The target is the heavy-metal-associated domain protein of a cation transport ATPase from Methanocella.

Target sequence: MEAKEQKKVVLMLENLSCPDCAMKIGAALKHSKGVFDAEVLYTTSKVRVVYDPKLTKAENFVKIIEDIGYGVKEIKHLS

Starting binder sequence: SNLADEIKKIVKKYIKKASKGLLKEKEINEFADEVEKVLKKNPHVPKEDIRLSKKANIKALKMAKTPEEAKRYLRILKRDNIKILQEN

Predicted starting complex, target first:
Amino acid sequence: MEAKEQKKVVLMLENLSCPDCAMKIGAALKHSKGVFDAEVLYTTSKVRVVYDPKLTKAENFVKIIEDIGYGVKEIKHLS
Amino acid sequence: SNLADEIKKIVKKYIKKASKGLLKEKEINEFADEVEKVLKKNPHVPKEDIRLSKKANIKALKMAKTPEEAKRYLRILKRDNIKILQEN
């Protein structure tokens, strides 16, 4: 039985400017290659990404977030 | 949990108020205080997350320019504050 390989990361962002910006970041991450799920909490400026490590890496998520206009303060690998 | 239901009730009350016009600063502060009290009932929620959430709740509602925007923000805040409870 073949199990999906998944890694989880939490990105701590600079303060998000508005709730709509959080939703935009979440959508961009969800549509990127190798991402199984992305959740952005505006209230705590945290981004959680579940991804396939064979297809992508946390640095790609940082680039996506920075391209939208937000800084990443910290990366916490959960798995 | 019953705490998530408390958040839903608070948000529903303020969605009704926002439907009648933009929330005043007093109402925004009251919303934030009510949510804070619920988050504090869960001893596993980090104090820093409570502080950040309170600031964010106030900031979002102060920047809303229409009743529709305020209601949309309230729905996002509902989801987020419930998630804070469920992840701890």

All structures and outcomes here were computed, with each verdict resting on a predicted interface rather than a laboratory measurement.

We began with Ala56Gln, in the binder's third helix. The alanine lay against the target's Tyr42 and Thr43, and made a backbone hydrogen bond with Tyr42. The modelled interface improved, and this variant became the baseline. Glutamine kept those contacts and added a hydrogen bond to the backbone of target Leu16, while binder Ala60 gained a backbone hydrogen bond with Tyr42. The longer, polar side chain probably helped by bridging two target loops.

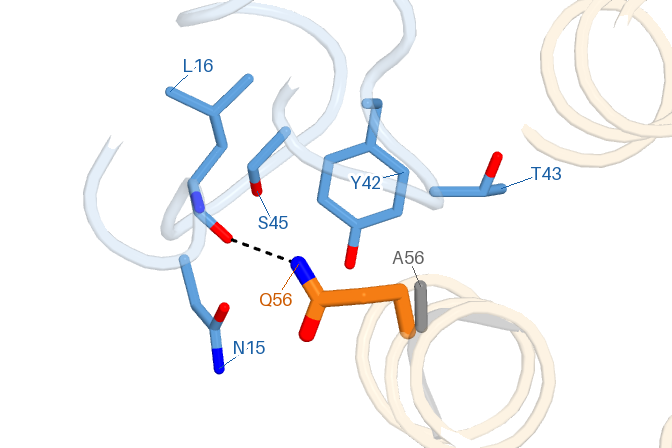
Ala56Gln near target Leu16, Tyr42 and Thr43, with the old side chain in gray, the new one in orange and target residues in blue. These views use one predicted model apiece and draw its polar contacts as dashes; the text follows the consensus of the predictions, so the two can differ.

Gln56Thr replaced that glutamine, which linked the target's Leu16 and Tyr42. It ranked far worse. Threonine still met Tyr42 and hydrogen-bonded to the backbone of target Thr43, but the bonds to Leu16 and Tyr42 disappeared, and binder Leu52, Lys59 and Ala60 each lost a contact. A short, branched side chain apparently could not span the gap and unsettled its neighbours.

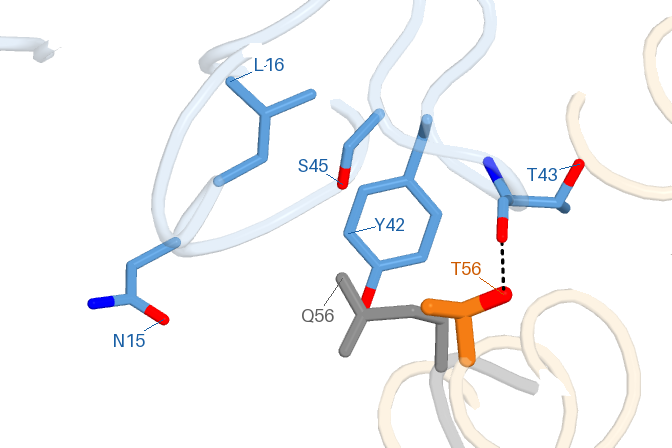
Gln56Thr beside target Leu16, Tyr42 and Thr43.

In the binder's fourth helix came Glu87Gln. The glutamate sat close to another negative charge, the target's Glu39. This substitution was predicted to strengthen binding and joined the baseline. Glutamine hydrogen-bonded to both Glu39 and target Arg48, and rested against the arginine. A neutral amide likely suited this mixed-charge strand surface because it could engage either residue without repulsion.

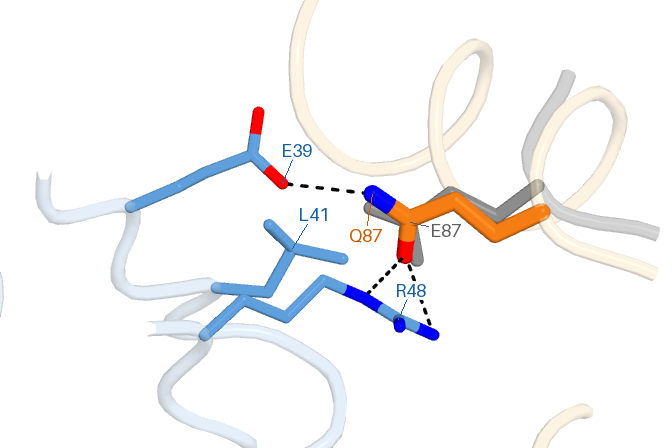
Glu87Gln with target Glu39, Leu41 and Arg48.

Leu52Lys altered a third-helix leucine that leaned on the target's Asn15 and Thr44. The ranking was essentially unchanged, so leucine stayed. Lysine preserved the Thr44 contact, lost Asn15 and came near the like charge of target Lys73. Its hydrocarbon stem may have stood in adequately for leucine.

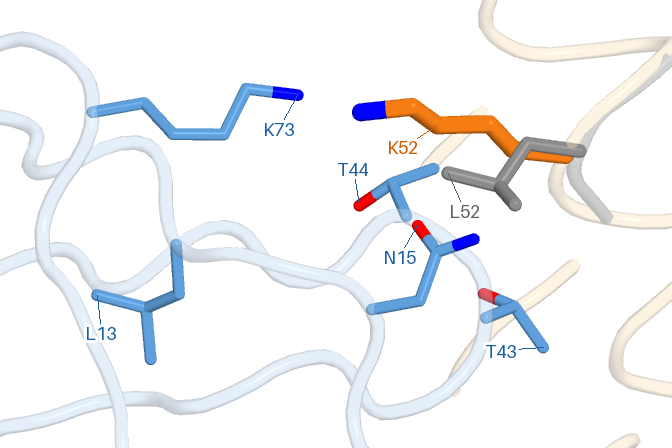
Leu52Lys among target Asn15, Thr44 and Lys73.

Next was Lys83Phe, in the fourth helix, where lysine lay across the target's Glu39 and Leu41 and formed a salt bridge with Glu39. The modelled interface deteriorated sharply. Phenylalanine touched the same residues, but the salt bridge was gone, as were binder Gln87's contacts with target Glu39 and Arg48. Nonpolar contact alone seemed a poor replacement for this polar network.

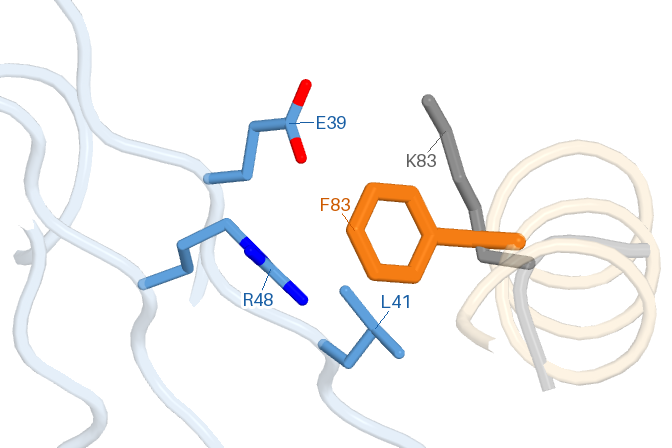
Lys83Phe facing target Glu39, Leu41 and Arg48.

Gln56Ala restored the starting residue in place of the glutamine bonded to target Leu16 and Tyr42, now with binder Gln87 present. It was inferior by the score. Alanine still touched target Tyr42 and Thr43 but made neither hydrogen bond. Binder Lys59 also lost touch with target Ser17, and binder Ala60 lost its bond to Tyr42. This supported the idea that glutamine's reach mattered.

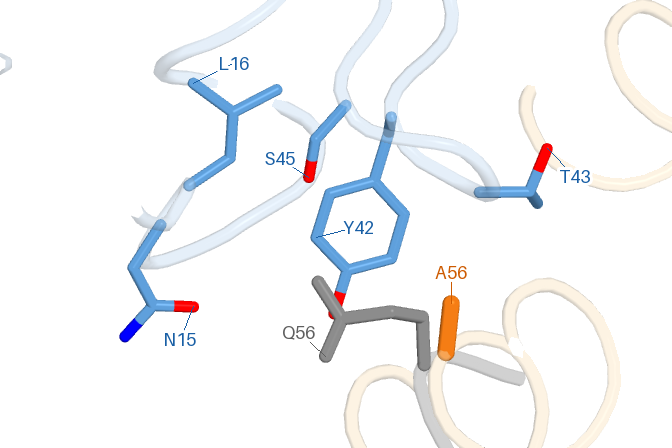
Gln56Ala next to target Leu16, Tyr42 and Thr43.

His44Lys changed a binder loop residue that had no persistent contact with the target. The variant ranked about level with the baseline and was set aside. Lysine found no lasting partner either, as might be expected away from the interface.

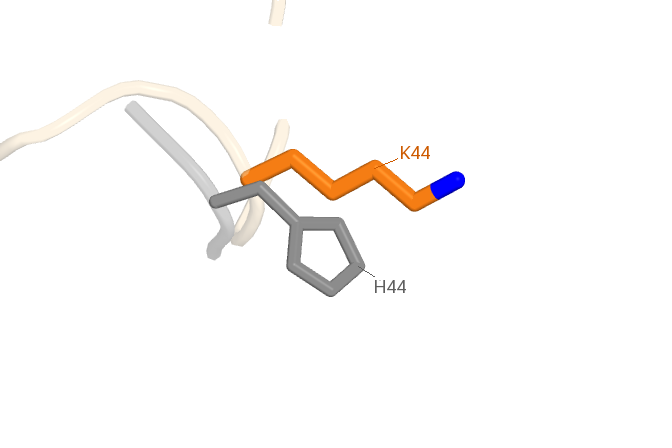
His44Lys, with no target residue near enough to be drawn.

With Asn57Glu we returned to the third helix, at an asparagine that only grazed the target's Thr43. It ranked better and became the new baseline, alongside Gln56 and Gln87. Glutamate likewise only brushed Thr43, so the contacts did not explain the gain. Glutamate generally favors helices more than asparagine does, which may have steadied the binder.

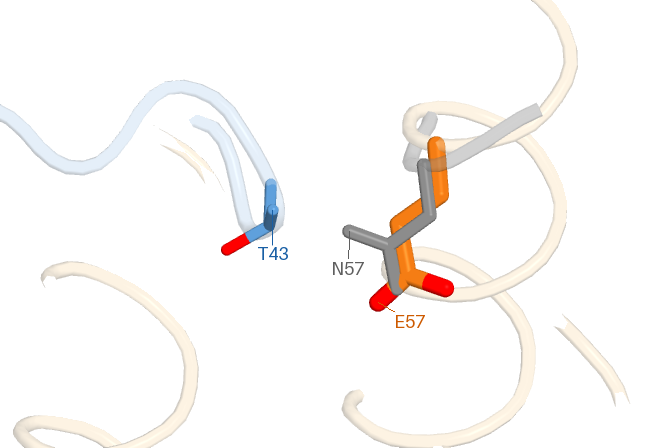
Asn57Glu near target Thr43.

Gln56Gly removed the side chain that reached target Leu16 and lay against Tyr42 and Thr43. It was predicted to weaken binding greatly. Only the backbone hydrogen bond with Tyr42 survived at this position. Binder Ile76 and Arg79 picked up contact with target Met23, but binder Lys59 lost target Ser17, and binder Tyr73 lost its bond to target Asp20. Like alanine and threonine, glycine could not bridge the loops, and it may also have loosened the helix.

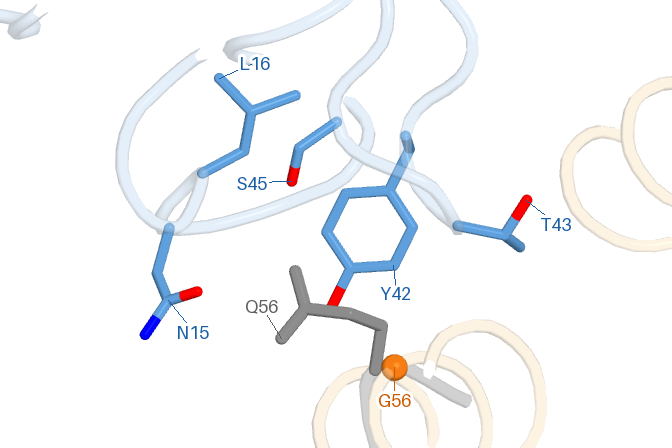
Gln56Gly with target Leu16, Tyr42 and Thr43.

We then came to Tyr73Pro, in the fourth helix. The tyrosine rested on the target's Pro19 and hydrogen-bonded to its Asp20. The modelled interface deteriorated. Proline held no stable target contact, and although binder Glu69 no longer sat near the like charge of Asp20, that did not compensate. Losing the ring and its hydroxyl was the likely cost, perhaps with some distortion of the helix.

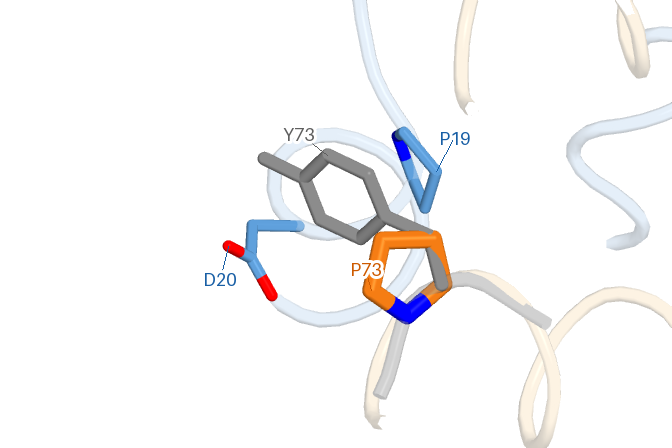
Tyr73Pro opposite target Pro19 and Asp20.

Tyr73Asp put an acid in place of the same tyrosine, the partner of target Pro19 and Asp20. This variant ranked worse. Aspartate scarcely reached Pro19 and made no bond to Asp20. Binder Lys59 gained a hydrogen bond to the backbone of target Leu16, and binder Glu69 was again clear of Asp20, yet neither was enough. Both replacements suggested that the site favored a long side chain able to cover the proline and donate a hydrogen bond.

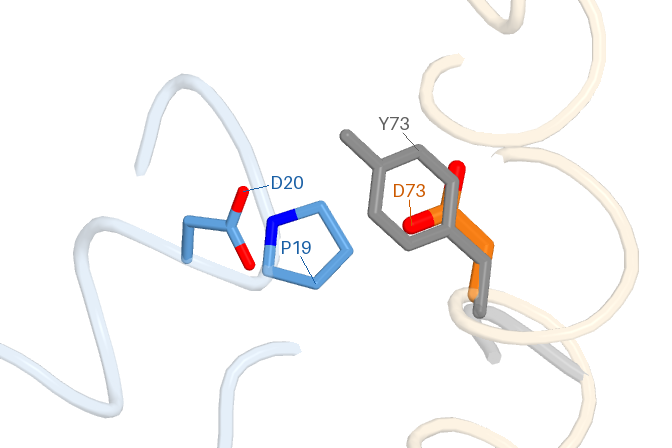
Tyr73Asp opposite target Pro19 and Asp20.

Ser53Arg enlarged a third-helix serine that made only glancing contact with the target's Thr43. By the score it was far inferior. Arginine made fuller contact with Thr43, and no other contact was lost, which left the drop unexplained. The site may have had little tolerance for a bulky, positive side chain.

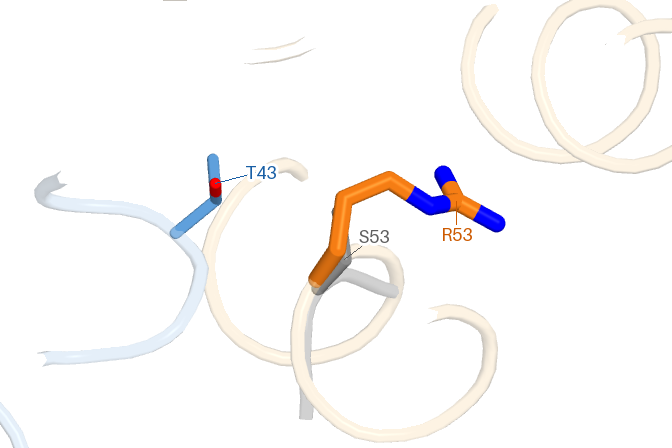
Ser53Arg beside target Thr43.

Arg79Ile exchanged a fourth-helix arginine that hydrogen-bonded to the backbone of the target's Val40. The substitution was predicted to weaken binding. Isoleucine made no lasting target contact, and binder Gln87 no longer rested against target Arg48. A branched, nonpolar side chain may have been ill suited to the polar backbone at this strand edge.

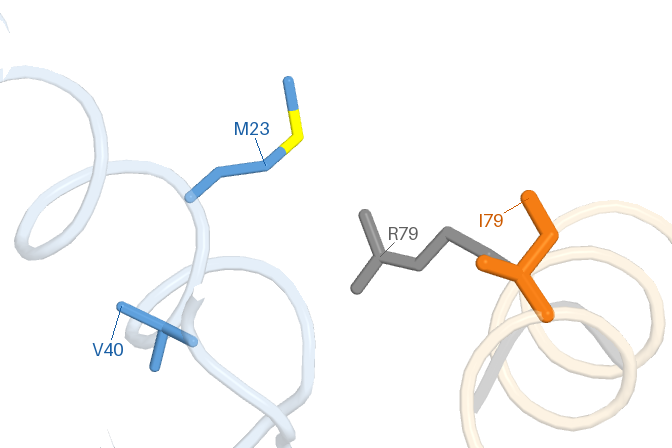
Arg79Ile near target Met23 and Val40.

Lys83Tyr replaced the lysine that paired with target Glu39 and lay on Leu41. It ranked far worse. Tyrosine still touched both and added a hydrogen bond to target Arg48, but the salt bridge vanished, and binder Gln87 lost its bond to Glu39 and its close fit against Arg48. Both aromatic residues thus pointed to the value of a slim, positive side chain here.

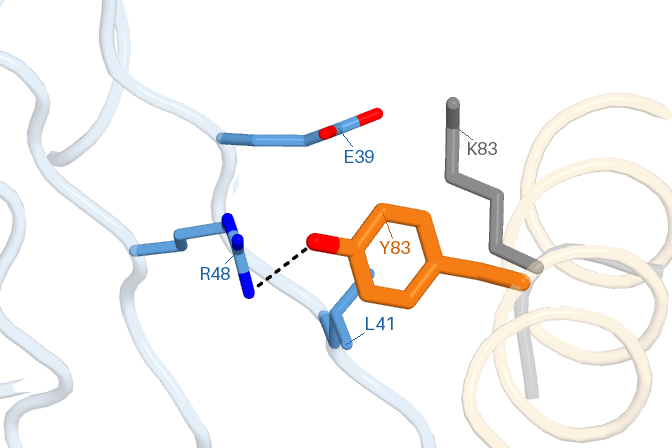
Lys83Tyr facing target Glu39, Leu41 and Arg48.

In the third helix, Asp49Trp changed an aspartate that touched the target's Thr44 and formed a salt bridge with its Lys46. The modelled interface deteriorated. Tryptophan kept the Thr44 contact without the charge pair, and binder Gln87 lost hold of target Arg48. Binder Tyr73 and Ile76 newly pressed against target Asp20 and Met23, respectively, suggesting a small shift in position that did not repay the lost polar contacts.

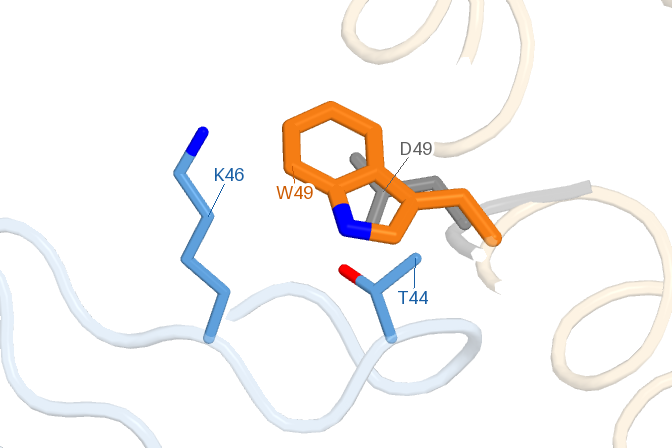
Asp49Trp with target Thr44 and Lys46.

Leu77Tyr was made at a fourth-helix leucine that sat against the ring of the target's Tyr42. It was predicted to weaken binding severely. The binder could no longer be placed on the target with confidence, so no new contacts could be trusted. Plausibly, the larger, more polar side chain crowded the space that Tyr42 occupied.

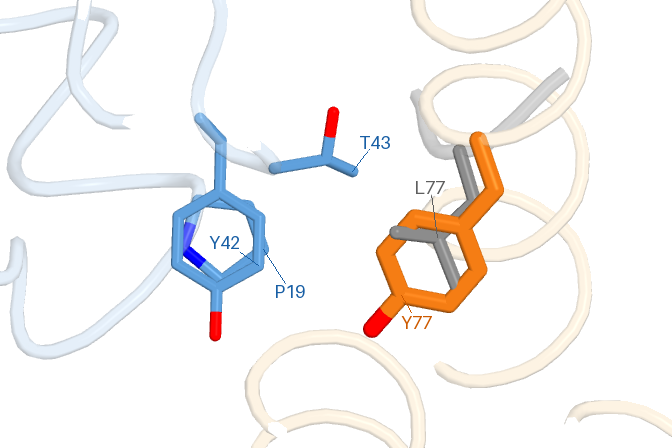
Leu77Tyr near target Pro19, Tyr42 and Thr43.

One helical turn along came Asp80Thr. The aspartate touched the target's Leu41 and Thr43, and hydrogen-bonded to the backbone of Tyr42 and Thr43 as well as to the Thr43 side chain. The variant ranked far below the baseline, and its binding arrangement was too uncertain to interpret. A carboxylate can accept hydrogen bonds from neighbouring backbone NH groups and a hydroxyl at once, an anchoring role that threonine probably could not fill.

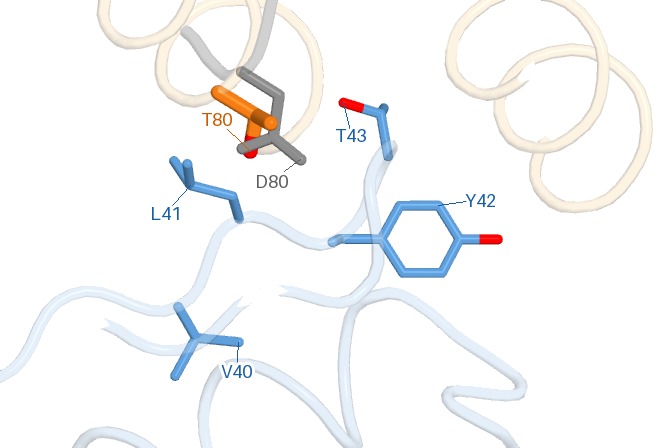
Asp80Thr by target Leu41, Tyr42 and Thr43.

Arg79Gln revisited the arginine bonded to the backbone of target Val40. Predicted binding was about the same, and arginine was retained. Glutamine, like isoleucine, had no consistent target contact, so the Val40 bond appeared dispensable. Isoleucine's penalty more likely came from its shape or nonpolar character.

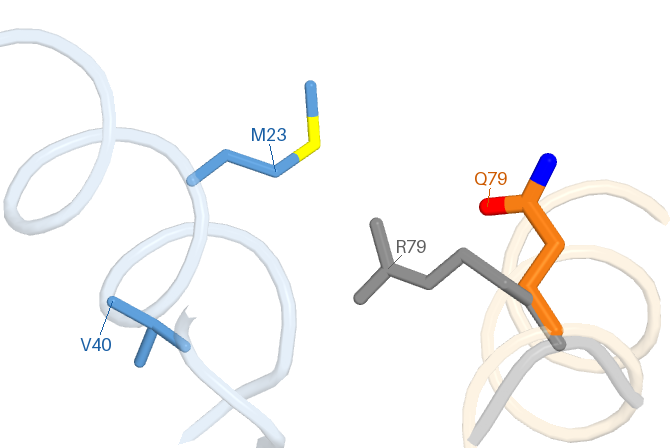
Arg79Gln near target Met23 and Val40.

The best design overall was therefore Ala56Gln+Asn57Glu+Glu87Gln. It ranked far better than the starting binder, and its interface was predicted with confidence.

Final binder sequence: SNLADEIKKIVKKYIKKASKGLLKEKEINEFADEVEKVLKKNPHVPKEDIRLSKKQEIKALKMAKTPEEAKRYLRILKRDNIKILQQN

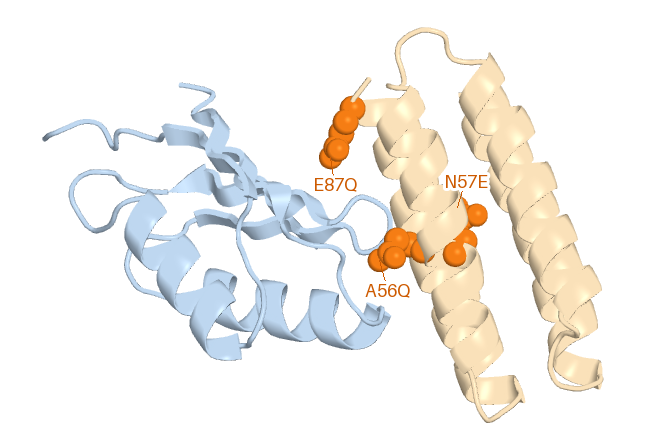
The whole final complex, with the target in pale blue, the binder in pale orange and side chains that differ from the start as orange spheres.

Taken together, the predictions favored a binder whose third and fourth helices held the target's loop from Tyr42 to Thr44. At the centre, they favored binder Asp80 to accept that loop's hydrogen bonds, a compact nonpolar Leu77 against Tyr42, and a long, polar Gln56 reaching the backbone of target Leu16. Around these, they favored complementary polar partners: binder Asp49 for target Lys46, binder Lys83 for target Glu39, and neutral binder Gln87 for target Glu39 and Arg48. Binder Tyr73 supplied a ring for target Pro19 and a hydroxyl for Asp20. Glutamate was preferred to asparagine at binder position 57, for reasons that remained unclear.

The binder tolerated lysine at positions 44 and 52 and glutamine at 79. The predictions argued against short side chains at 56 and 73, threonine at 80, isoleucine at 79, arginine at 53, and aromatic rings at 49, 77 and 83. On this largely polar surface, they favored well-placed hydrogen bonds and matched charges over added bulk.